# Redesigning a Minibinder Against a PilT Domain Protein

The target was a PilT protein domain protein from the Patescibacteria group.

Target sequence: MNRAIVDTNALVGFLVRGESALDYGLQKYDQLVVPTQVIFEAVYILGKEYGVDRGELVDLIVKVLRQDRIESERVIVLNTLLKYRDNRNLSLVDCYLWGLAQEMKCDILTADKKLAKHLLK

Starting binder sequence: MSRRERRRRRRRLVREGKRNVRRLLRRARREVRRGKDNPRRREDLEQQLEIIIFLFRILKKALKKEEEEE

Co-folded model of the target and the binder:
Amino acid sequence: MNRAIVDTNALVGFLVRGESALDYGLQKYDQLVVPTQVIFEAVYILGKEYGVDRGELVDLIVKVLRQDRIESERVIVLNTLLKYRDNRNLSLVDCYLWGLAQEMKCDILTADKKLAKHLLK
Amino acid sequence: MSRRERRRRRRRLVREGKRNVRRLLRRARREVRRGKDNPRRREDLEQQLEIIIFLFRILKKALKKEEEEE
């Protein structure tokens, strides 16, 4: 099985500029791995710089991850994005920590009492 | 970044999105026309097209909404 890791420029370049790196990768490799950090950077860029609504970001990422040859941490990513969509006061990192804690069934160590209370729900 | 700069970026992106949709459609037609019916390649192109069209529609909607508010 021949794999490559997709970086942020390759993903964002495809999405916003139609650049061919991702398409070339699908032709050359059996699988493309999109790291969670790359997905979150793309989400941040589309939301902050291009004004894409959080609900639409979730829908867009689902379409990206549904591509048969794209490998990702789909459960954690989707849980993070849904939490992020529904909680405007949380960063993507906070929502990711929540997603990990749910998946691993463990606590989150944090000094922020407000954040700890919100995340334990 | 200013609201005006974000709007300029969206306009550019919408124009580029139109070109990207057209490019992908031409590629798909070429592969069907030439008898190179590779189901994996066809599925890849269809998924890419769906993503680009979806994003293009989102950006167009955002631009139209901003114009109506001004």
């Amino acid at each position: 099985m021949n794999r490559a890791i997709v970086d942020t420029n390759a993903l964002v370049g495809f999405l916003v500029r139609g650049e061919s790196a991702l398409d070339y990768g699908l032709q050359k490799y059996d699988q493309l791995v999109v790291p969670t950090q790359v997905i979150f950077e793309a989400v941040y860029i589309l939301g902050k710089e291009y004004g894409v609504d959080r609900g639409e970001l979730v829908d867009l990422i689902v379409k990206v991850l549904r591509q048969d040859r794209i490998e990702s941490e789909r459960v954690i990513v989707l849980n993070t994005l849904l939490k992020y969509r529904d909680n405007r006061n949380l960063s993507l990192v906070d929502c990711y920590l929540w997603g990990l804690a749910q998946e691993m069934k463990c606590d989150i160590l944090t000094a922020d009492k407000k954040l700890a209370k919100h995340l334990l729900k | 970044m200013s609201r005006r700069e974000r709007r300029r970026r969206r306009r550019r992106l919408v124009r580029e999105g139109k070109r990207n949709v057209r490019r992908l459609l031409r590629r798909a037609r070429r592969e069907v026309r030439r008898g190179k019916d590779n189901p994996r390649r066809r599925e890849d192109l269809e998924q890419q097209l769906e993503i680009i069209i979806f994003l293009f529609r989102i950006l167009k909607k955002a631009l139209k909404k901003e114009e109506e508010e001004e």

All structures and binding effects here were computed rather than measured, and the predictions may be mistaken.

## Round 1: Q48E and K61F

Two substitutions, Q48E and K61F, were made in the binder's second helix. Q48 had rested against target F14 and hydrogen-bonded to target D23, while K61 had formed a salt bridge with target E56. The bottom line was poorer predicted binding, and the starting design was kept. The variant could not be placed reliably. Putting an acid near D23 and removing the charge that paired with E56 could each have hurt, but this round could not separate them.

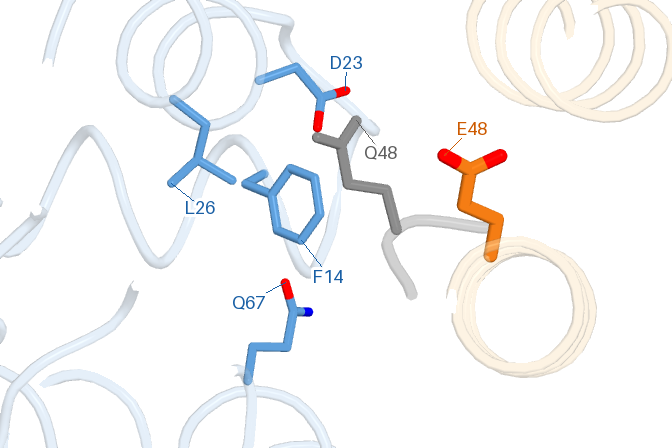
Q48E near target F14, D23, L26 and Q67, with the old side chain gray, the new one orange and target residues blue. In every panel, a dashed line is a polar contact in that particular model; a bond that most other predictions lack is treated as absent in the text.

## Round 2: R27M

R27M replaced a first-helix arginine that formed a salt bridge with target D23. The resulting binder was predicted to hold about as tightly as the starting design, which stayed in place. Methionine only grazed D23, while binder N20 gained a hydrogen bond to the backbone of target F14. The salt bridge appeared dispensable, perhaps because binder R41 also paired with D23.

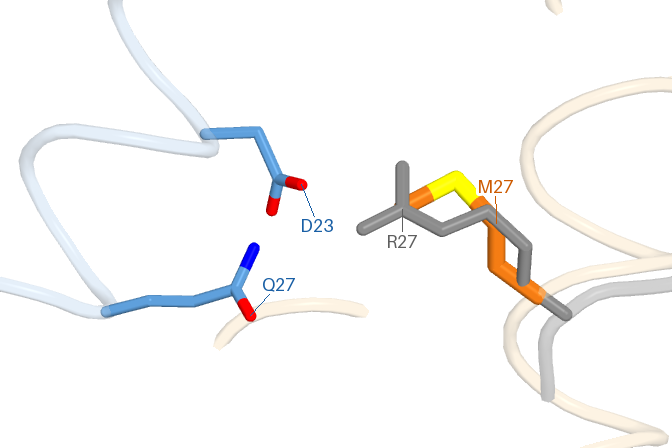
R27M beside target D23 and Q27.

## Round 3: R6N

R6, early in the first helix, had only brushed target K48 and E49. The R6N substitution reduced predicted affinity and was dropped. No dependable binding arrangement emerged. Such faint contacts did not explain the loss, although asparagine is generally less comfortable in a helix than arginine.

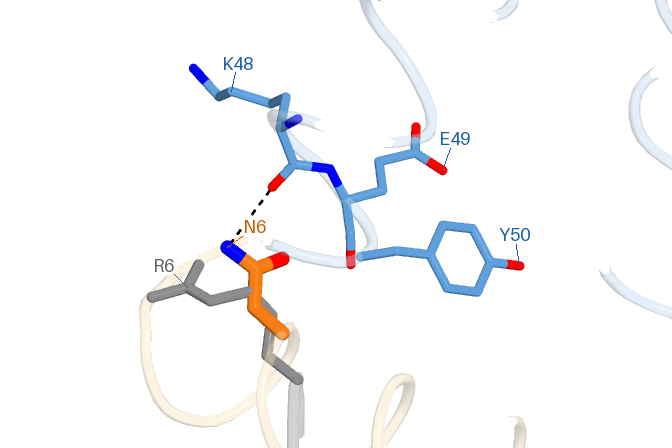
R6N near target K48, E49 and Y50.

## Round 4: L24R

L24R changed a first-helix leucine that had no consistent contact with the target. Predicted binding improved, and this became the best design so far. The arginine lay against target F14 and G18 and hydrogen-bonded to the F14 backbone. Its length and polar tip probably let it engage a surface that leucine could not.

Other contacts shifted too. Binder R10 gained a hydrogen bond to the backbone of target K48, and both R10 and binder V14 settled against target Y50. Among the contacts lost was the salt bridge from binder R27 to target D23.

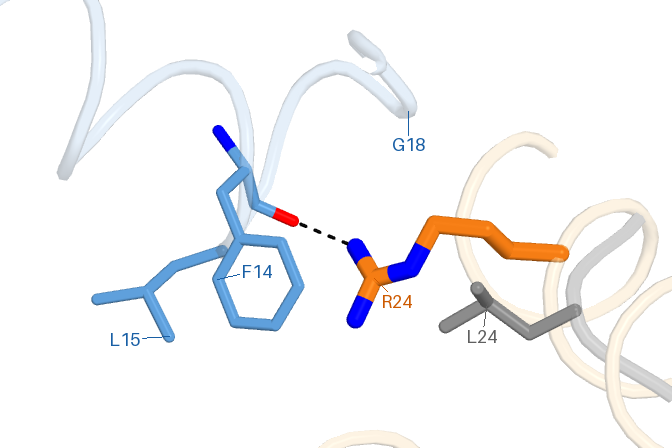
L24R with target F14, L15 and G18.

## Round 5: I52R

I52R altered a second-helix isoleucine that had originally touched target F14 but no longer did so consistently. The variant was predicted to bind more tightly and became the best design so far, carrying both L24R and I52R.

R52 lay against F14, hydrogen-bonded to its backbone and formed a salt bridge with target D23. Arginine probably suited this site because its hydrocarbon stem could cover the aromatic residue while its charged end met the acid. Meanwhile, binder R24 stopped resting on F14, and binder R41 lost its bridge to D23.

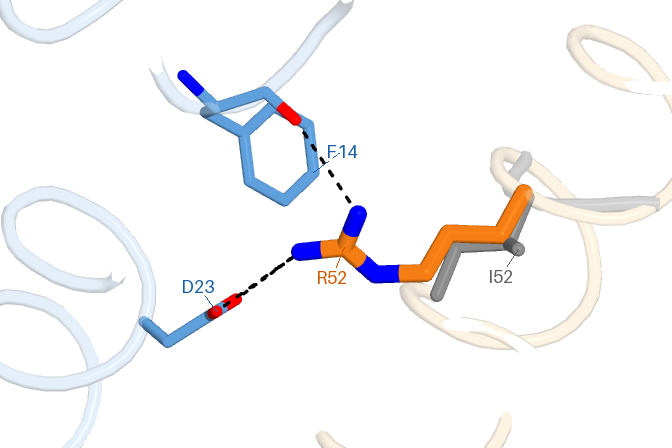
I52R with target F14 and D23.

## Round 6: V14F

Binder V14, in the first helix, sat against target Y50. The V14F substitution sharply reduced predicted affinity and was rejected. The model found no convincing placement for the variant. A phenyl ring was probably too large for the space that valine occupied beside the tyrosine.

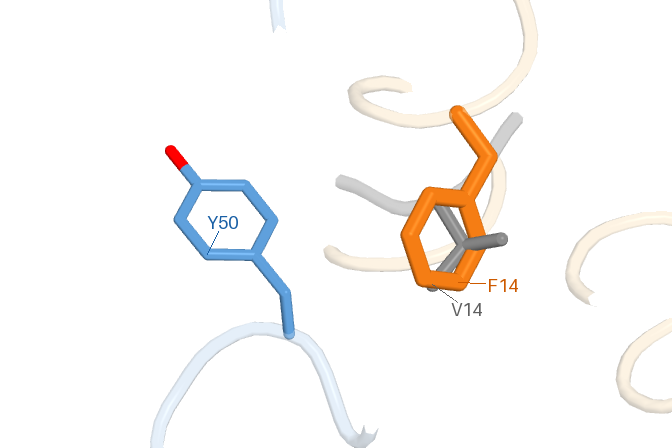
V14F beside target Y50.

## Round 7: R10T

R10T shortened a first-helix side chain that hydrogen-bonded to the backbone of target K48 and touched Y50 and G51. The result was much poorer predicted binding, so arginine stayed. Threonine made no lasting contact, and binder V14 also lost its hold on target Y50. Arginine's reach seemed necessary to secure this end of the interface, and new contacts elsewhere did not compensate.

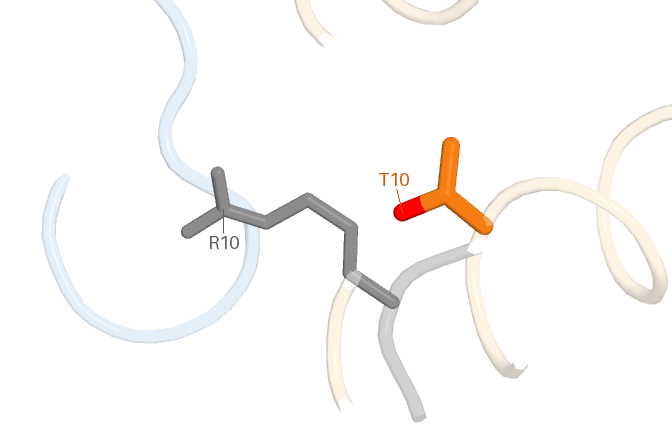
The R10T substitution, with no target residue close enough to be drawn.

## Round 8: L13Y and E43Q

L13Y changed a first-helix leucine lying against target E49 and Y50, while E43Q neutralized a second-helix glutamate close to the similarly charged target D68. The variant was predicted to bind far more loosely than the best design so far, and neither substitution was kept.

Y13 retained the leucine's partners and Q43 hydrogen-bonded to D68, although binder R10 lost touch with target G51. These mostly reasonable contacts did not account for so large a decline, and neither substitution could be singled out.

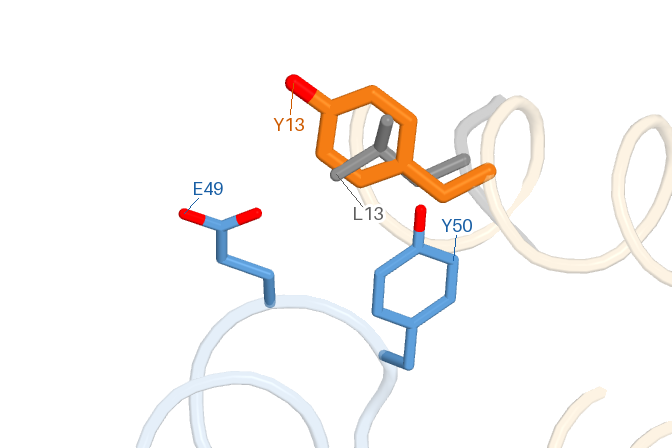
L13Y with target E49 and Y50.

## Round 9: G17L

Binder G17, in the first helix, made only glancing contact with target V16. The G17L substitution greatly lowered predicted affinity and was discarded. Leucine merely skimmed target L15, while binder N20 lost a hydrogen bond to the V16 backbone and binder Q47 lost contact with target Q67. Glycine may have allowed a close approach that the bulkier residue obstructed.

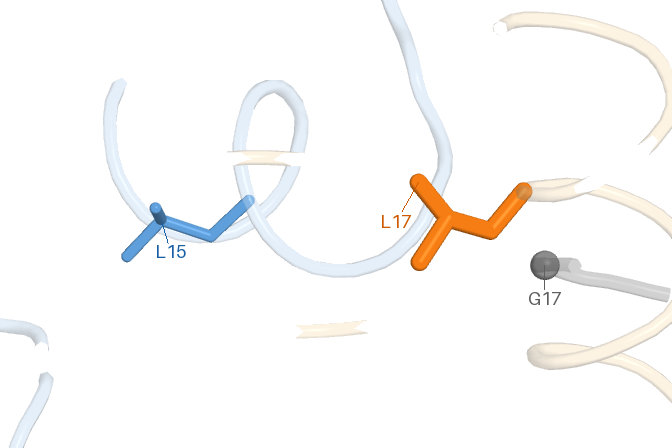
G17L near target L15.

## Round 10: K61Y

K61Y replaced the second-helix lysine that paired with target E56. On balance, predicted binding was poorer, and lysine was retained. Tyrosine found no stable partner on the target. The lost salt bridge was the likely cause, which was also consistent with the decline when phenylalanine occupied this position in round 1.

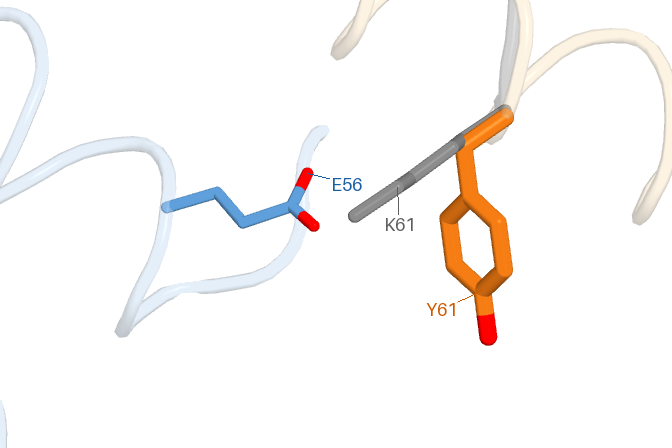
K61Y near target E56.

## Round 11: D44P and K65R

D44P and K65R both lay in the second helix. D44 had formed a salt bridge with target R69, whereas K65 had no regular target contact. The pair gave a tighter predicted binder, and both joined L24R and I52R in the best design so far.

P44 made no consistent contact, but R65 formed a salt bridge with target E56 and hydrogen-bonded to the backbone of target G51. Elsewhere, binder V21 met target V16, and binder R52 bonded to the backbone of target E19. Arginine's broad, hydrogen-bonding tip offered a plausible explanation, but proline could also have helped by reshaping the helix. Neither substitution was tested alone.

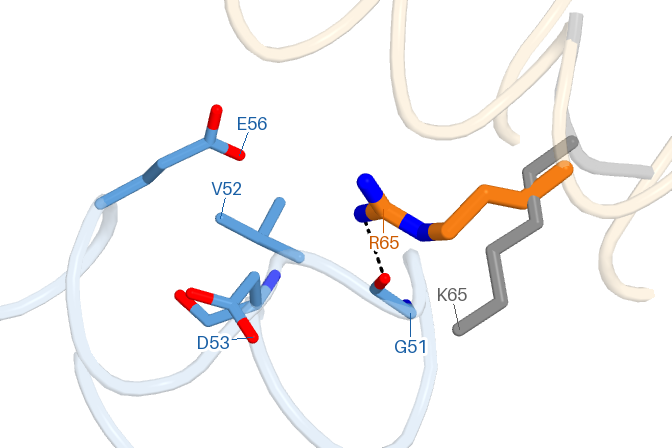
K65R with target G51, V52, D53 and E56.

## Round 12: L13E and L59Y

L13E put an acid in place of the binder leucine against target E49 and Y50. L59Y enlarged a second-helix residue that only lightly touched target Y50 and V52. Together, the substitutions cut predicted affinity steeply, and both were set aside. The complex had no trustworthy geometry. Charge repulsion at position 13 or crowding at position 59 could have been responsible.

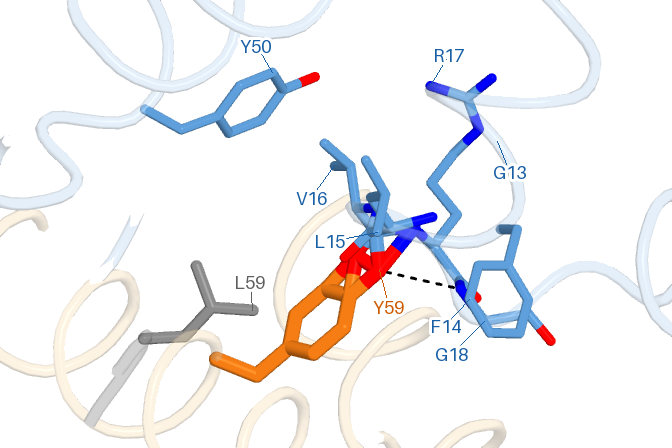
L59Y near target F14, L15, V16 and Y50.

## Round 13: L13E

L13E was next made alone, again replacing the binder's contact with target E49 and Y50. The outcome was far poorer predicted binding, and leucine stayed. Once more, the binder could not be positioned with confidence. L13E was therefore damaging by itself, leaving the effect of L59Y unknown. Glutamate probably both repelled E49 and gave Y50 a less hydrophobic partner. Since the tyrosine-bearing variant had also declined, the site may favor leucine's particular size and shape.

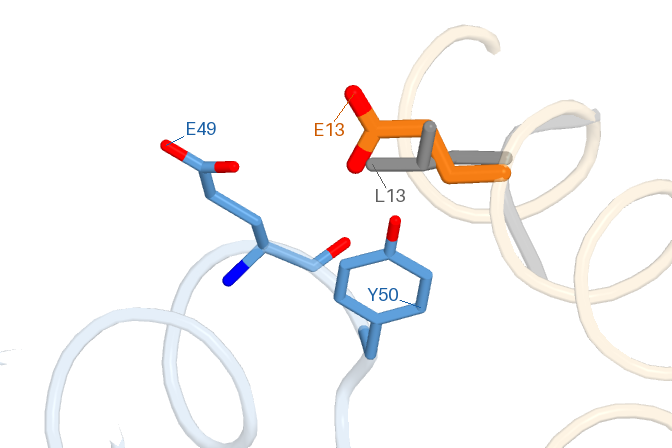
L13E beside target E49 and Y50.

## Round 14: Q48E

Q48E was now tested alone. In the best design so far, binder Q48 only brushed target D23, L26 and Q67. The variant was predicted to bind more loosely and was not adopted. E48 sat close to the negatively charged D23, and binder R52 traded its backbone hydrogen bond with target E19 for one with F14. Because glutamate and glutamine are similar in size, repulsion was the likeliest cause.

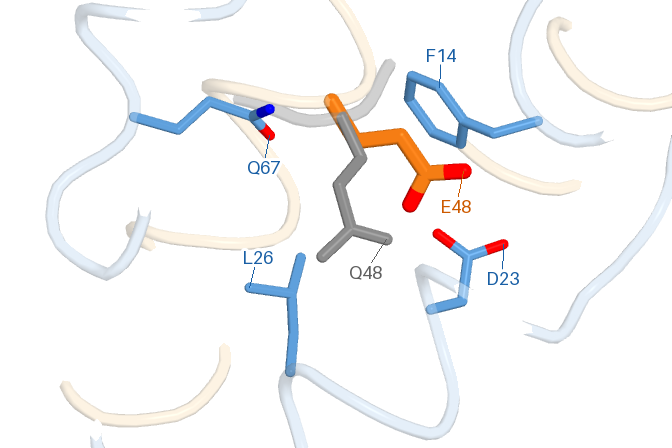
Q48E with target F14, D23, L26 and Q67.

## Round 15: V14F

V14F was repeated in the binder that now carried D44P and K65R, where valine still rested against target Y50. The substitution markedly reduced predicted affinity and was not kept. As in round 6, no reliable complex emerged. The same result in two backgrounds strengthened the inference that this position had little spare room.

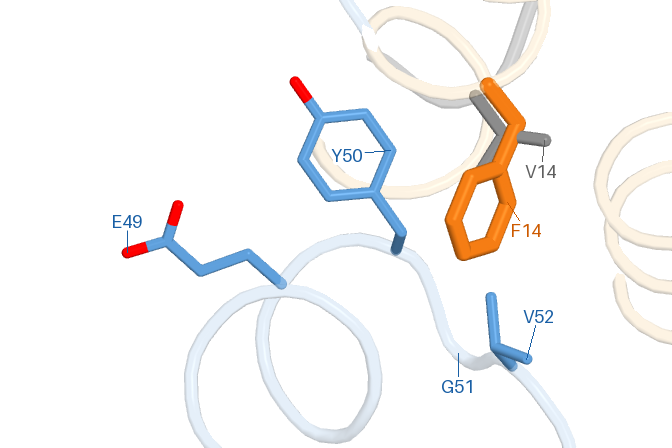
V14F near target E49, Y50, G51 and V52.

## Round 16: I58L

I58L exchanged a second-helix isoleucine, nestled against target V52, E56 and L60, for its isomer. Predicted binding was essentially unaffected, and isoleucine was retained. Leucine kept the contacts with E56 and L60 but not V52. The site apparently tolerated a change in branching when size and hydrophobicity were preserved.

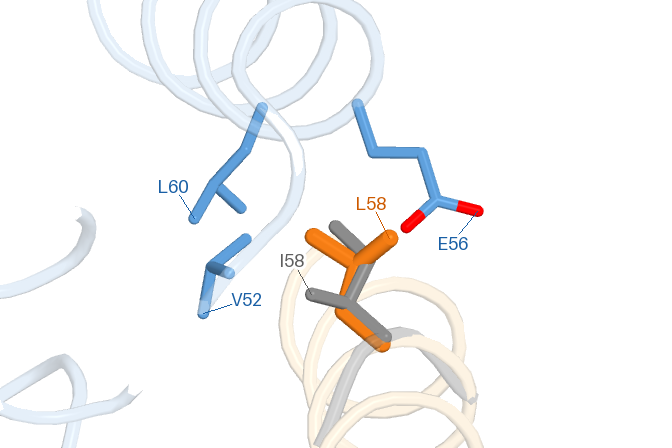
I58L with target V52, E56 and L60.

## Round 17: A62N

A62N changed a second-helix alanine that sat at the edge of contact with target Y50 and G51. The resulting binder was predicted to be much weaker than the best design so far and was rejected. Its placement on the target was uncertain. The larger, polar asparagine may have crowded this spot or destabilized the helix.

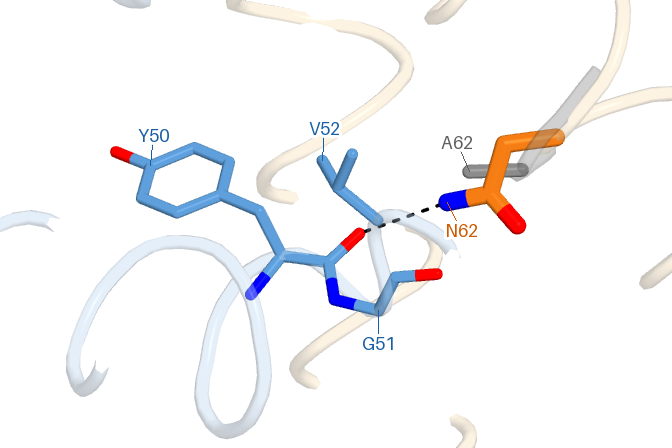
A62N near target Y50, G51 and V52.

## Round 18: R34E and Q48E

R34E reversed the charge of a first-helix residue with no persistent target contact, and Q48E changed the glutamine that skimmed target D23, L26 and Q67. The substitutions greatly reduced predicted affinity, and neither was carried forward. No credible binding mode was found. Q48E alone had cost less in the same background, so R34E probably added to the damage, although its contacts did not show how.

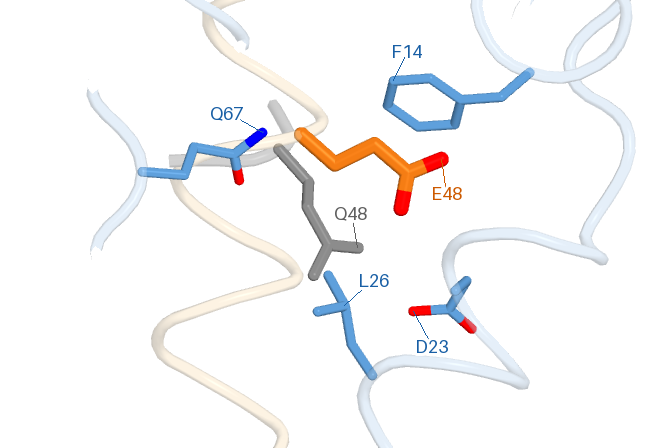
Q48E beside target F14, D23, L26 and Q67.

## What the target wants from a binder

The best design overall came from round 11 and carried L24R, D44P, I52R and K65R. It was predicted to bind far better than the starting design, with a confidently modelled interface.

Final sequence: MSRRERRRRRRRLVREGKRNVRRRLRRARREVRRGKDNPRRREPLEQQLEIRIFLFRILKKALKREEEEE

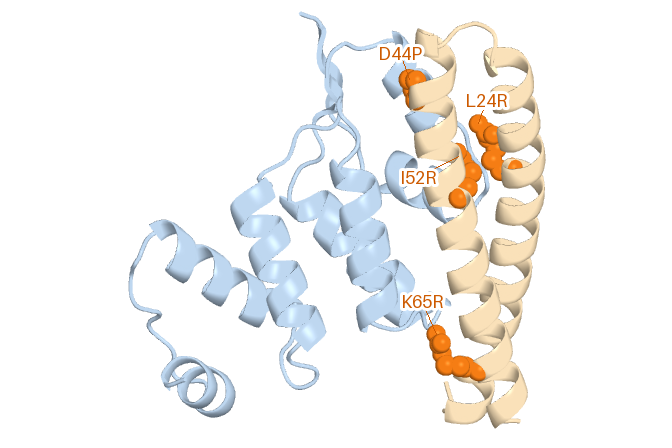
The final complex, with the target pale blue, the binder pale orange and side chains that differ from the start shown as orange spheres.

The predictions favored a hydrophobic center bordered by long, positively charged side chains. Binder I51, F54, L55 and I58 covered a surface that included target F14, L15, L60 and V64, with leucine also accepted at position 58.

At the border, arginines at binder positions 24 and 52 both ended up paired with target D23. R24 also hydrogen-bonded to target S20, and R52 lay against F14 and bonded to the E19 backbone. Binder K61 and R65 paired with target E56, though the benefit of R65 was seen only together with P44. Around target Y50, the predictions favored a long arginine at binder position 10, reaching the K48 backbone, with leucine at 13 and a compact valine at 14.

The predictions argued against acids at binder positions 13 and 48, which faced target E49 and D23, and against added bulk at 14, 17 and 62. They also disfavored shortening R6 or R10 and replacing K61 with an aromatic residue. Even positions with little direct contact deserved caution, since several of the largest predicted losses arose there.